# Mutations in a nanobody against the LTD domain of IFB-1

The surface in question lies on the LTD domain of the Caenorhabditis elegans intermediate filament protein IFB-1. It consists mainly of the strand at the start of the domain and several loops, and most of its side chains are polar.

Target sequence: TKTTFQRSAKGNVTISECDPNGKFIKLENSHRNKDENVGEHKIRRKLDGRREIVYSIPANVVIKPGKNLTIYARDQGGINNPPESLVFDGENTWGIGANVVTSLVNKDGEERATHTQKT

Starting binder, a nanobody of 120 residues: QVQLVESGGGLVQAGGSLRLSCAASGSISRLLSMGWYRQAPGKQRELVAAITSDGGTNYGDFVKGRFTISRGNAKNTVYLQMNSLSVEDTAVYYCAALVRESPWIYILYWGQGTQVTVSS

Predicted complex (target, then binder):
Amino acid sequence: TKTTFQRSAKGNVTISECDPNGKFIKLENSHRNKDENVGEHKIRRKLDGRREIVYSIPANVVIKPGKNLTIYARDQGGINNPPESLVFDGENTWGIGANVVTSLVNKDGEERATHTQKT
Amino acid sequence: QVQLVESGGGLVQAGGSLRLSCAASGSISRLLSMGWYRQAPGKQRELVAAITSDGGTNYGDFVKGRFTISRGNAKNTVYLQMNSLSVEDTAVYYCAALVRESPWIYILYWGQGTQVTVSS
């Protein structure tokens, strides 16, 4: 048996990690020297085709070159300290599933990055 | 495909020790880490220990220094030394290997699991 993880991105920001226990989602700016503004982007996370969690990133969150933004679920040890960390206050988990698709979507509705787990 | 062969499970008294081993073989493009997960009846599978290709280690909170993951001399082999075992450690232990197939695709391969039973 196996679990496959697949990532894609159209620009410099990737969804580099989705914690398998649902504690956090991590975005990474892979560019060597360009800032990436992810403000007002949405995280959309579909769990086993049944449930969707949506979180909107606050305005003016800028990830510096080579740095990460970690978005914790409520009560998972995170703090709101942009641009390094944020707290999704809607739930105490990002959810767990066998087939999970997480997307970063800009304010125009364009999908900028994905992270897919298939078991 | 990658195959994982586990050994070392069994029955042991509380306070005792066991050593699990796992070897990965097959078409291994880039091995990122190997490690162990466990699943007790009625519980979710949880990380026990992992070792990355550069030697970094990560342990589940419940391990509390009792278990040690190490790399063997044989290619793509890891060991889990489990000491001070208690009844709560009873579970099926699964070897896992994380392989990078491309910049965009990682695959976590699972072994068939080996039973560890700790009696009081």

Each chain is numbered sequentially, with no antibody numbering scheme. Nothing here has been measured, and every structure and outcome is a computed prediction. Each trial makes one mutation in the working design, the best binder up to that point, and is judged against it.

## Trial 1: I107S

Binder Ile107 lies in CDR3, the third antigen-binding loop. It has no assignable contacts, because the starting design is not placed reliably on the target. With serine here, the predicted interaction is essentially unaffected. The placement stays uncertain, so the swap to a small polar side chain says little, and it is not kept.

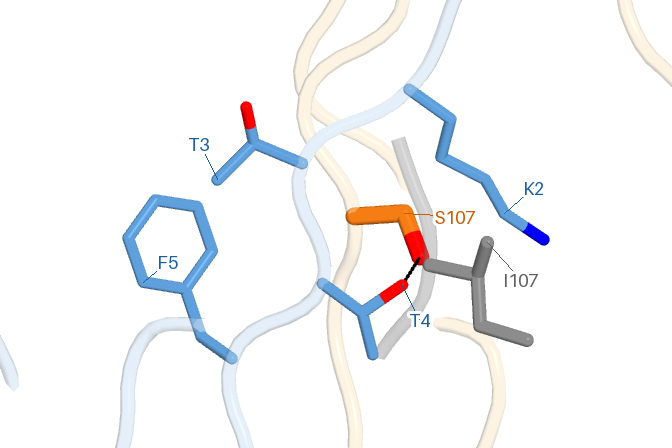
The I107S site, with the old side chain in gray, the new one in orange and target Lys2, Thr3, Thr4 and Phe5 in blue. Here and below, any dashes link polar atoms that lie close in one sampled model; some don't hold up in repeat predictions, and the text doesn't count them.

## Trial 2: I105T

Binder Ile105, also in CDR3 and without known partners, becomes threonine, which keeps the branched shape and adds a hydroxyl. The variant is expected to bind on par with the working design. It still has no dependable pose, and isoleucine stays.

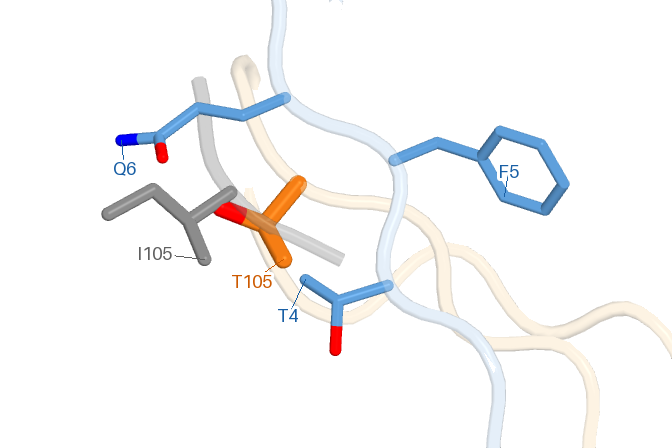
The I105T site with target Thr4, Phe5 and Gln6.

## Trial 3: P103Q

Binder Pro103 restricts the CDR3 backbone, and its contacts are likewise undefined. The glutamine variant is predicted to bind about as tightly as the working design. A freer backbone and a polar amide do not settle the binder on the target, so proline is retained.

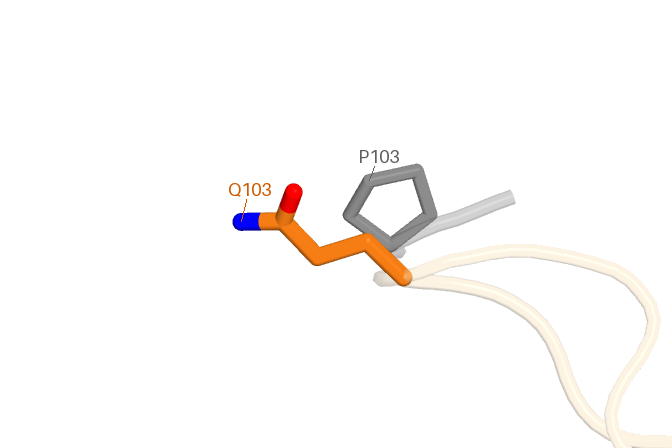
The P103Q site, with no target residue near enough to draw.

## Trial 4: Y109E

Binder Tyr109, at the end of CDR3 and with no established partner, trades its aromatic ring for a carboxylate. The predicted interaction with the target suffers. Neither version docks reliably, so contacts cannot explain this, though the position may prefer a ring to an acid. The mutation is dropped.

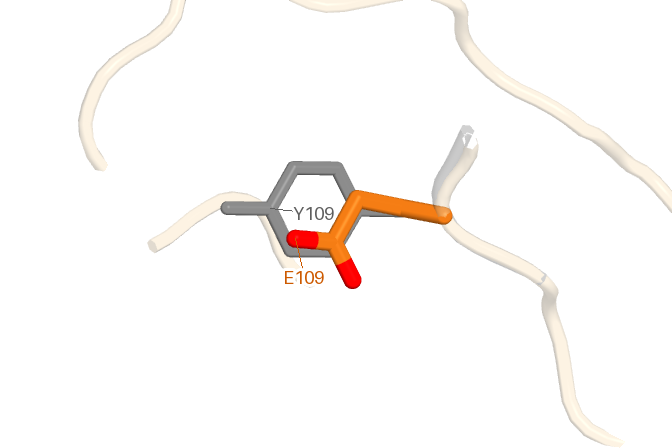
The Y109E site, with the old binder laid onto the new pose and no target residue near enough to draw.

## Trial 5: S53E

In CDR2, binder Ser53 has no assignable contacts and becomes the longer, negatively charged glutamate. This variant will presumably bind much as the working design does. Its position on the target remains unresolved, and serine stays.

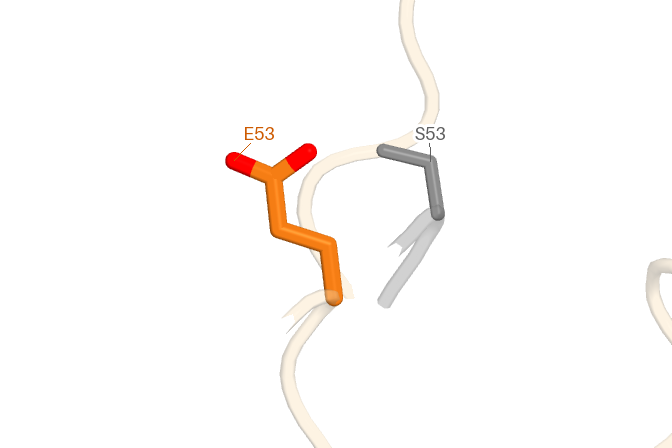
The S53E site, with no target residue close enough to show.

## Trial 6: T52N

Binder Thr52, next door in CDR2 and also without defined partners, exchanges a branched alcohol for an amide. In the prediction, the variant holds the target about as tightly as before. No clear binding mode emerges, and the starting sequence remains the working design.

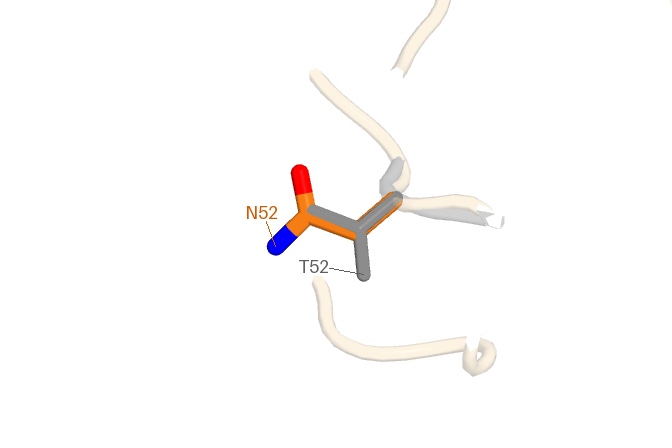
The T52N site, with the old binder laid onto the new pose and no target residue close enough to show.

## Trial 7: Y106E

Binder Tyr106 in CDR3, which has no assignable contacts, becomes glutamate. The predicted interaction benefits greatly, and Y106E is carried forward.

The binder now takes a definite pose. Its Glu106 packs against target Phe5 and hydrogen bonds to it backbone to backbone, as neighbouring β-strands do. Tyrosine has the same backbone groups, so the likely difference is that a flexible acid suits this spot better than a bulky ring. The positive charge of nearby target Arg7 may help, although no salt bridge appears in this structure.

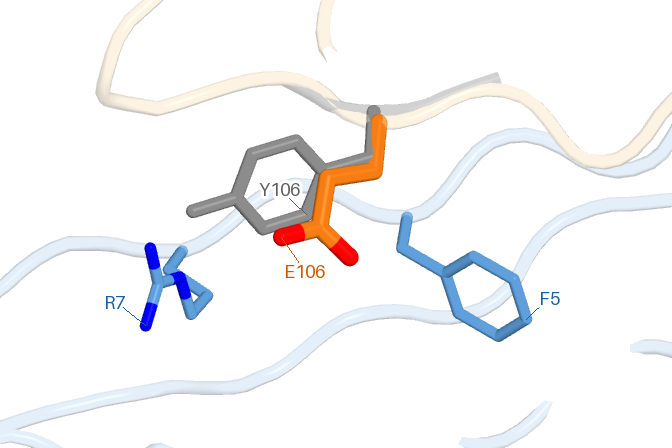
The Y106E site with target Phe5 and Arg7.

## Trial 8: I107H

In the working design, binder Ile107 rests against target Lys2. With histidine in its place, predicted binding is probably weaker.

His107 still touches Lys2, and it also packs against and hydrogen bonds to target Thr4. Elsewhere, binder Trp104 reaches target Ser8 and Ala9, and binder Glu106 forms a salt bridge with target Arg7. However, binder Leu98 and Glu106 stop packing against target Phe5, and binder Trp110 loses its packing with target Thr1. The loss of cover on Phe5 may outweigh the polar gains. Isoleucine is kept.

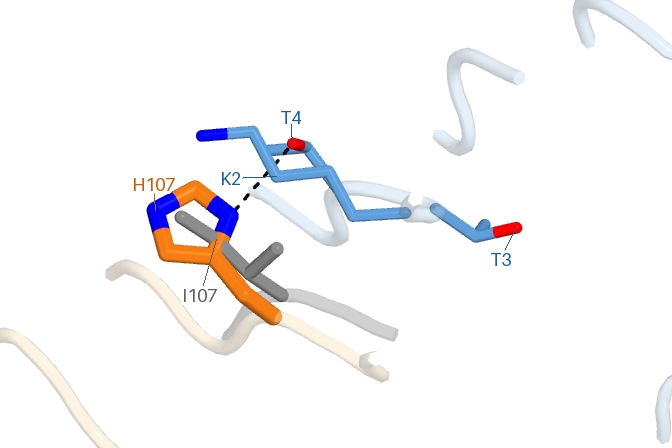
The I107H site with target Lys2, Thr3 and Thr4.

## Trial 9: R100W

Binder Arg100 in CDR3 sits close to target Arg7, one positive charge beside another. The tryptophan variant probably binds less tightly, according to the prediction. Trp100 finds no lasting partner on the target, and binder Trp110 no longer packs against target Thr1. Any relief of repulsion seems to be outweighed by a large ring with nothing to lie on, and the mutation is set aside.

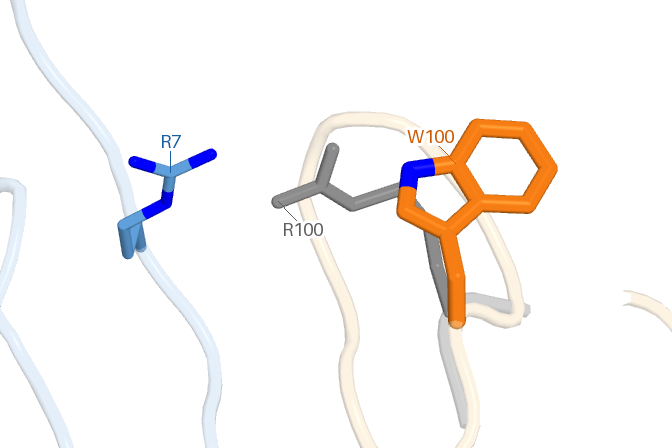
The R100W site with target Arg7.

## Trial 10: L108Y

Binder Leu108 in CDR3 pairs its backbone with target Thr3 and lays its side chain against target Phe5. With tyrosine here, the predicted interaction suffers badly. The binder can no longer be placed with confidence. A plausible reading is that the longer, rigid ring cannot fit beside Phe5 while the backbones stay paired. Leucine stays.

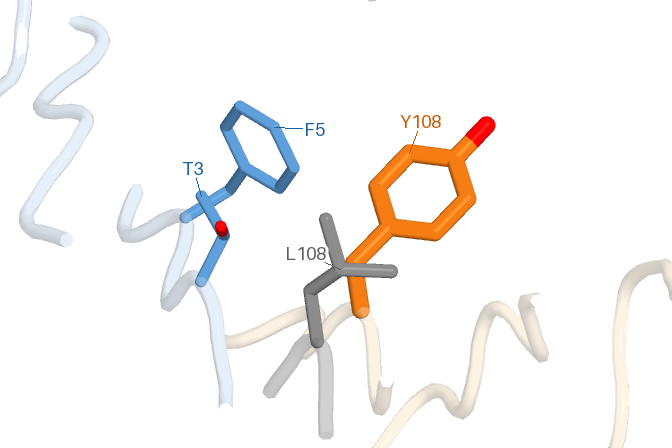
The L108Y site with target Thr3 and Phe5.

## Trial 11: R100Q

Binder Arg100, the neighbour of target Arg7, now becomes neutral glutamine. Binding is expected to be on par with the working design.

Gln100 only grazes Arg7. Binder Trp104 and Ile107 gain packing with target Ser8 and Thr4 respectively, while binder Trp110 gains a backbone hydrogen bond to target Thr1 and loses its packing with target Lys2. Since neither replacement of Arg100 helps, the like charges probably cost little. Arginine is retained.

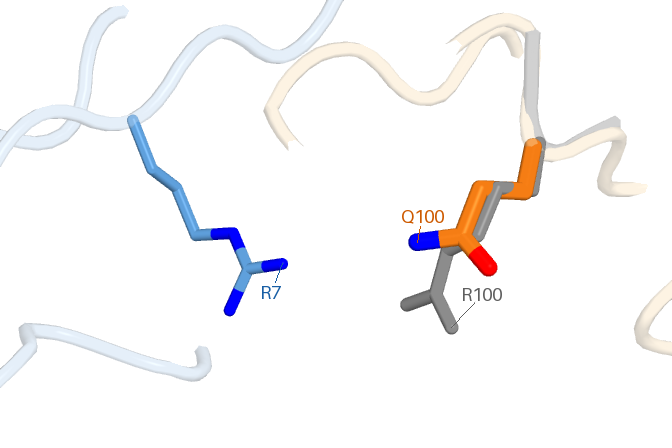
The R100Q site with target Arg7.

## Trial 12: E106W

Binder Glu106, which pairs with the backbone of target Phe5 and packs against that residue, becomes tryptophan. The variant is predicted to bind less tightly than the working design.

Trp106 keeps the backbone bond and spreads over target Phe5, Arg7 and His115, but binder Pro103 loses its backbone hydrogen bond to Arg7. The indole may disturb that arginine while removing a favourable charge near it, and the extra packing apparently does not compensate. Glutamate stays.

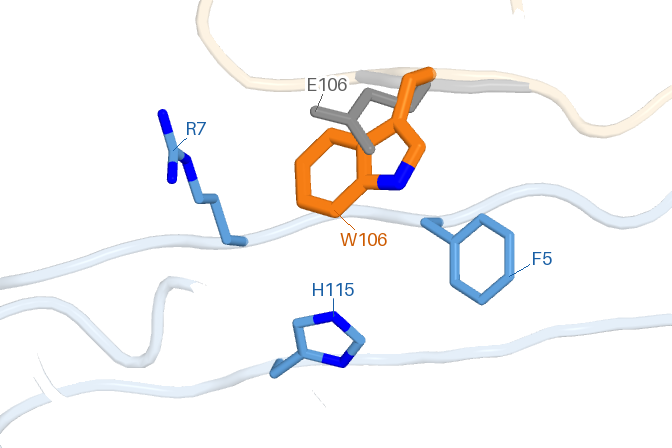
The E106W site with target Phe5, Arg7 and His115.

## Trial 13: E106F

The same binder glutamate, lying along target Phe5, is changed to phenylalanine. The modelled interaction suffers severely. The defined pose disappears, which recalls the starting design with its tyrosine here. All three aromatic residues fare worse than glutamate, suggesting that its charge, its flexibility or both matter. The working design is unchanged.

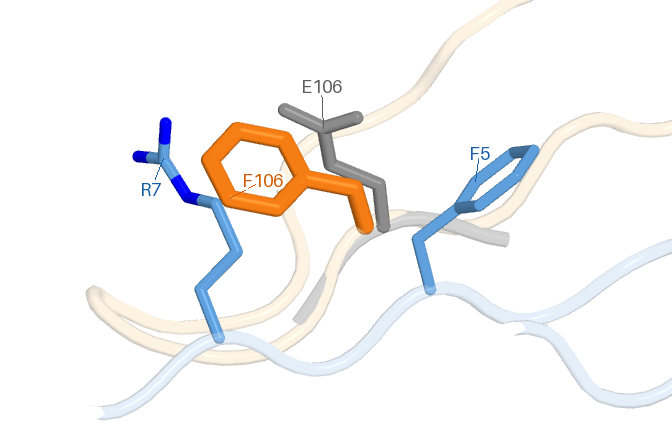
The E106F site with target Phe5 and Arg7.

## Trial 14: L108W

Binder Leu108, paired with target Thr3 and packed against target Phe5, becomes tryptophan. This variant is expected to bind more weakly than the working design.

The binder adopts a different pose, in which Trp108 packs against target Glu52 and pairs with its backbone. As with tyrosine, a large ring appears incompatible with the fit beside Phe5, although this variant finds another arrangement. Leucine is kept.

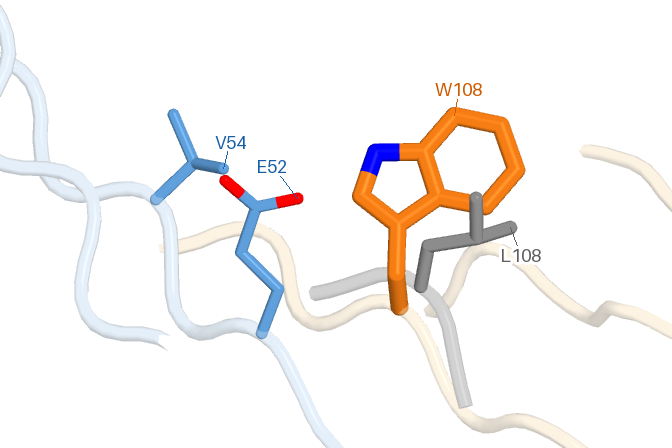
The L108W site with target Glu52 and Val54, the old binder laid onto the new pose.

## Trial 15: L98F

Binder Leu98, near the start of CDR3, also leans on target Phe5. The phenylalanine variant is computed to bind less tightly than the working design.

Phe98 still contacts Phe5. In addition, binder Tyr37 and Leu47 now pack against target Asn21, and binder Asn58 hydrogen bonds to target Lys23. These gains do not explain the decline, and the ring may simply fit Phe5 less well than leucine does. The mutation is dropped.

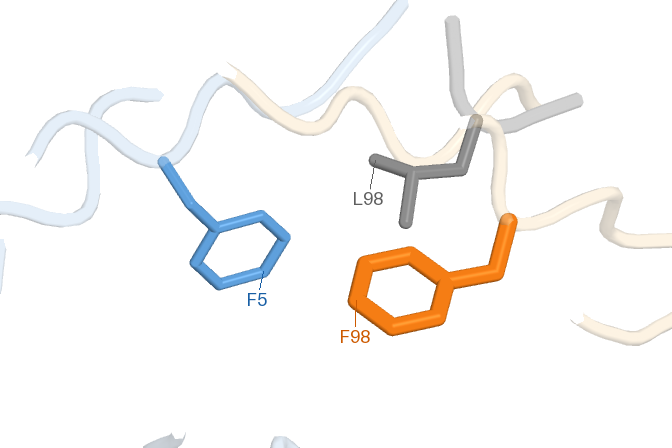
The L98F site with target Phe5.

## Trial 16: Y109W

Binder Tyr109 lies against target Lys2 and is replaced by the larger tryptophan. The predicted interaction benefits greatly, and Y109W joins the working design.

Trp109 has the same partner, and the only other change is that binder Glu106 stops packing against target Phe5, so the contacts alone do not account for the gain. An indole may cover more of the lysine's aliphatic chain and interact better with its charge. A need for aromatic surface would also fit the poorer result with glutamate here.

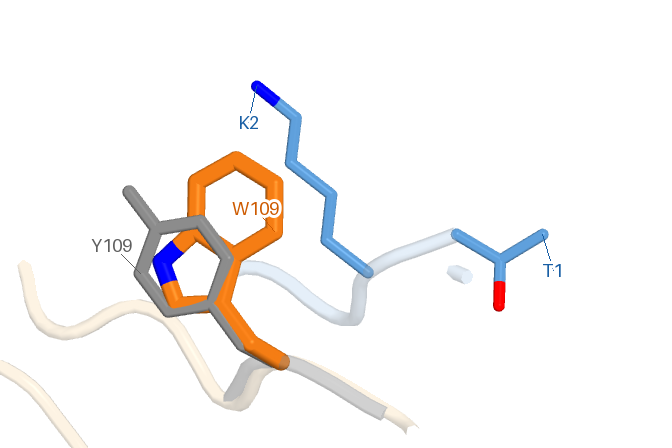
The Y109W site with target Thr1 and Lys2.

## Trial 17: I107D

Binder Ile107, which rests against target Lys2, becomes aspartate. The variant is expected to bind slightly more strongly than the working design, and the mutation is kept.

Asp107 preserves the packing, adds a salt bridge to Lys2 and hydrogen bonds to target Thr4, while binder Trp110 loses its packing with target Thr1. Histidine also bonds to Thr4 without benefit, so the negative charge is the likelier source of this small gain. Serine's neutral result comes from a binder with no settled pose and is hard to compare.

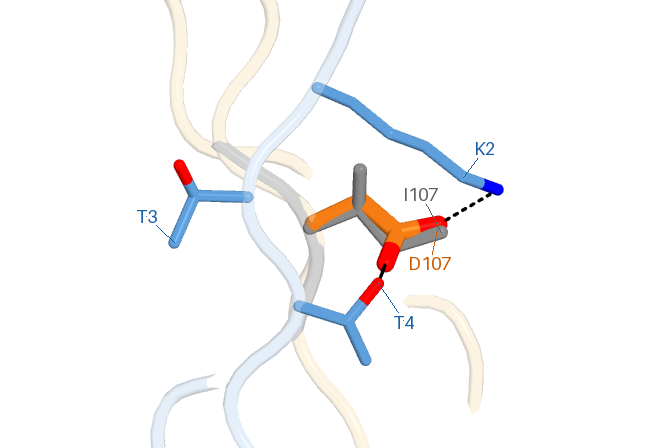
The I107D site with target Lys2, Thr3 and Thr4.

## The resulting design

The best design of the series carries Y106E, I107D and Y109W. It is predicted to bind far better than the start, with a confidently modelled interface.

Final sequence: QVQLVESGGGLVQAGGSLRLSCAASGSISRLLSMGWYRQAPGKQRELVAAITSDGGTNYGDFVKGRFTISRGNAKNTVYLQMNSLSVEDTAVYYCAALVRESPWIEDLWWGQGTQVTVSS

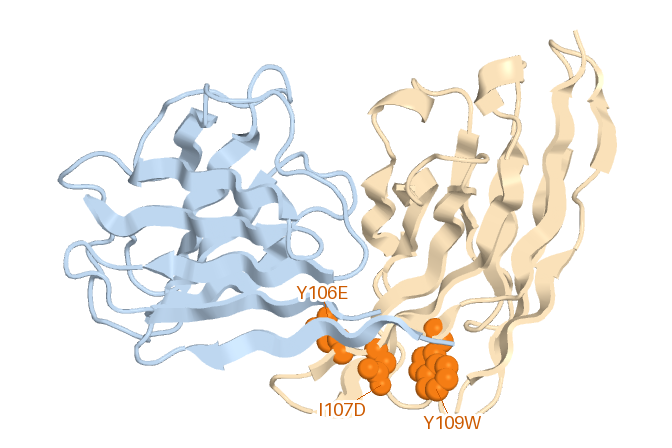
The whole complex, with the target in pale blue, the binder in pale orange and the side chains that differ from the start as orange spheres.

## What this target wants from a binder

The predictions favor a CDR3 that runs alongside the target's first strand. Binder Trp104, Glu106, Leu108 and the adjoining framework residue Trp110 pair their backbones with target Arg7, Phe5, Thr3 and Thr1 respectively. Other framework residues, none varied here, cover the loops. Binder Tyr37 and Leu47 lie on target Pro20, binder Gln44 meets target Ile96, and binder Asp61 forms a salt bridge with target Lys23.

Among binder side chains, the predictions most strongly favor glutamate at 106, near target Phe5 and Arg7, and tryptophan at 109, against target Lys2. Aspartate at 107 adds a little, probably through that same lysine. Leucines are preferred at 98 and 108, where they meet Phe5, and position 100 accepts arginine or glutamine.

The main things to avoid are aromatic rings at binder positions 106 and 108, which can undo the modelled pose. Phenylalanine at 98, glutamate at 109 and probably histidine at 107 and tryptophan at 100 are also disfavored. Extra contacts alone do not ensure better predicted binding, and side chains seem to do best when they suit their neighbours while leaving the strand pairing intact.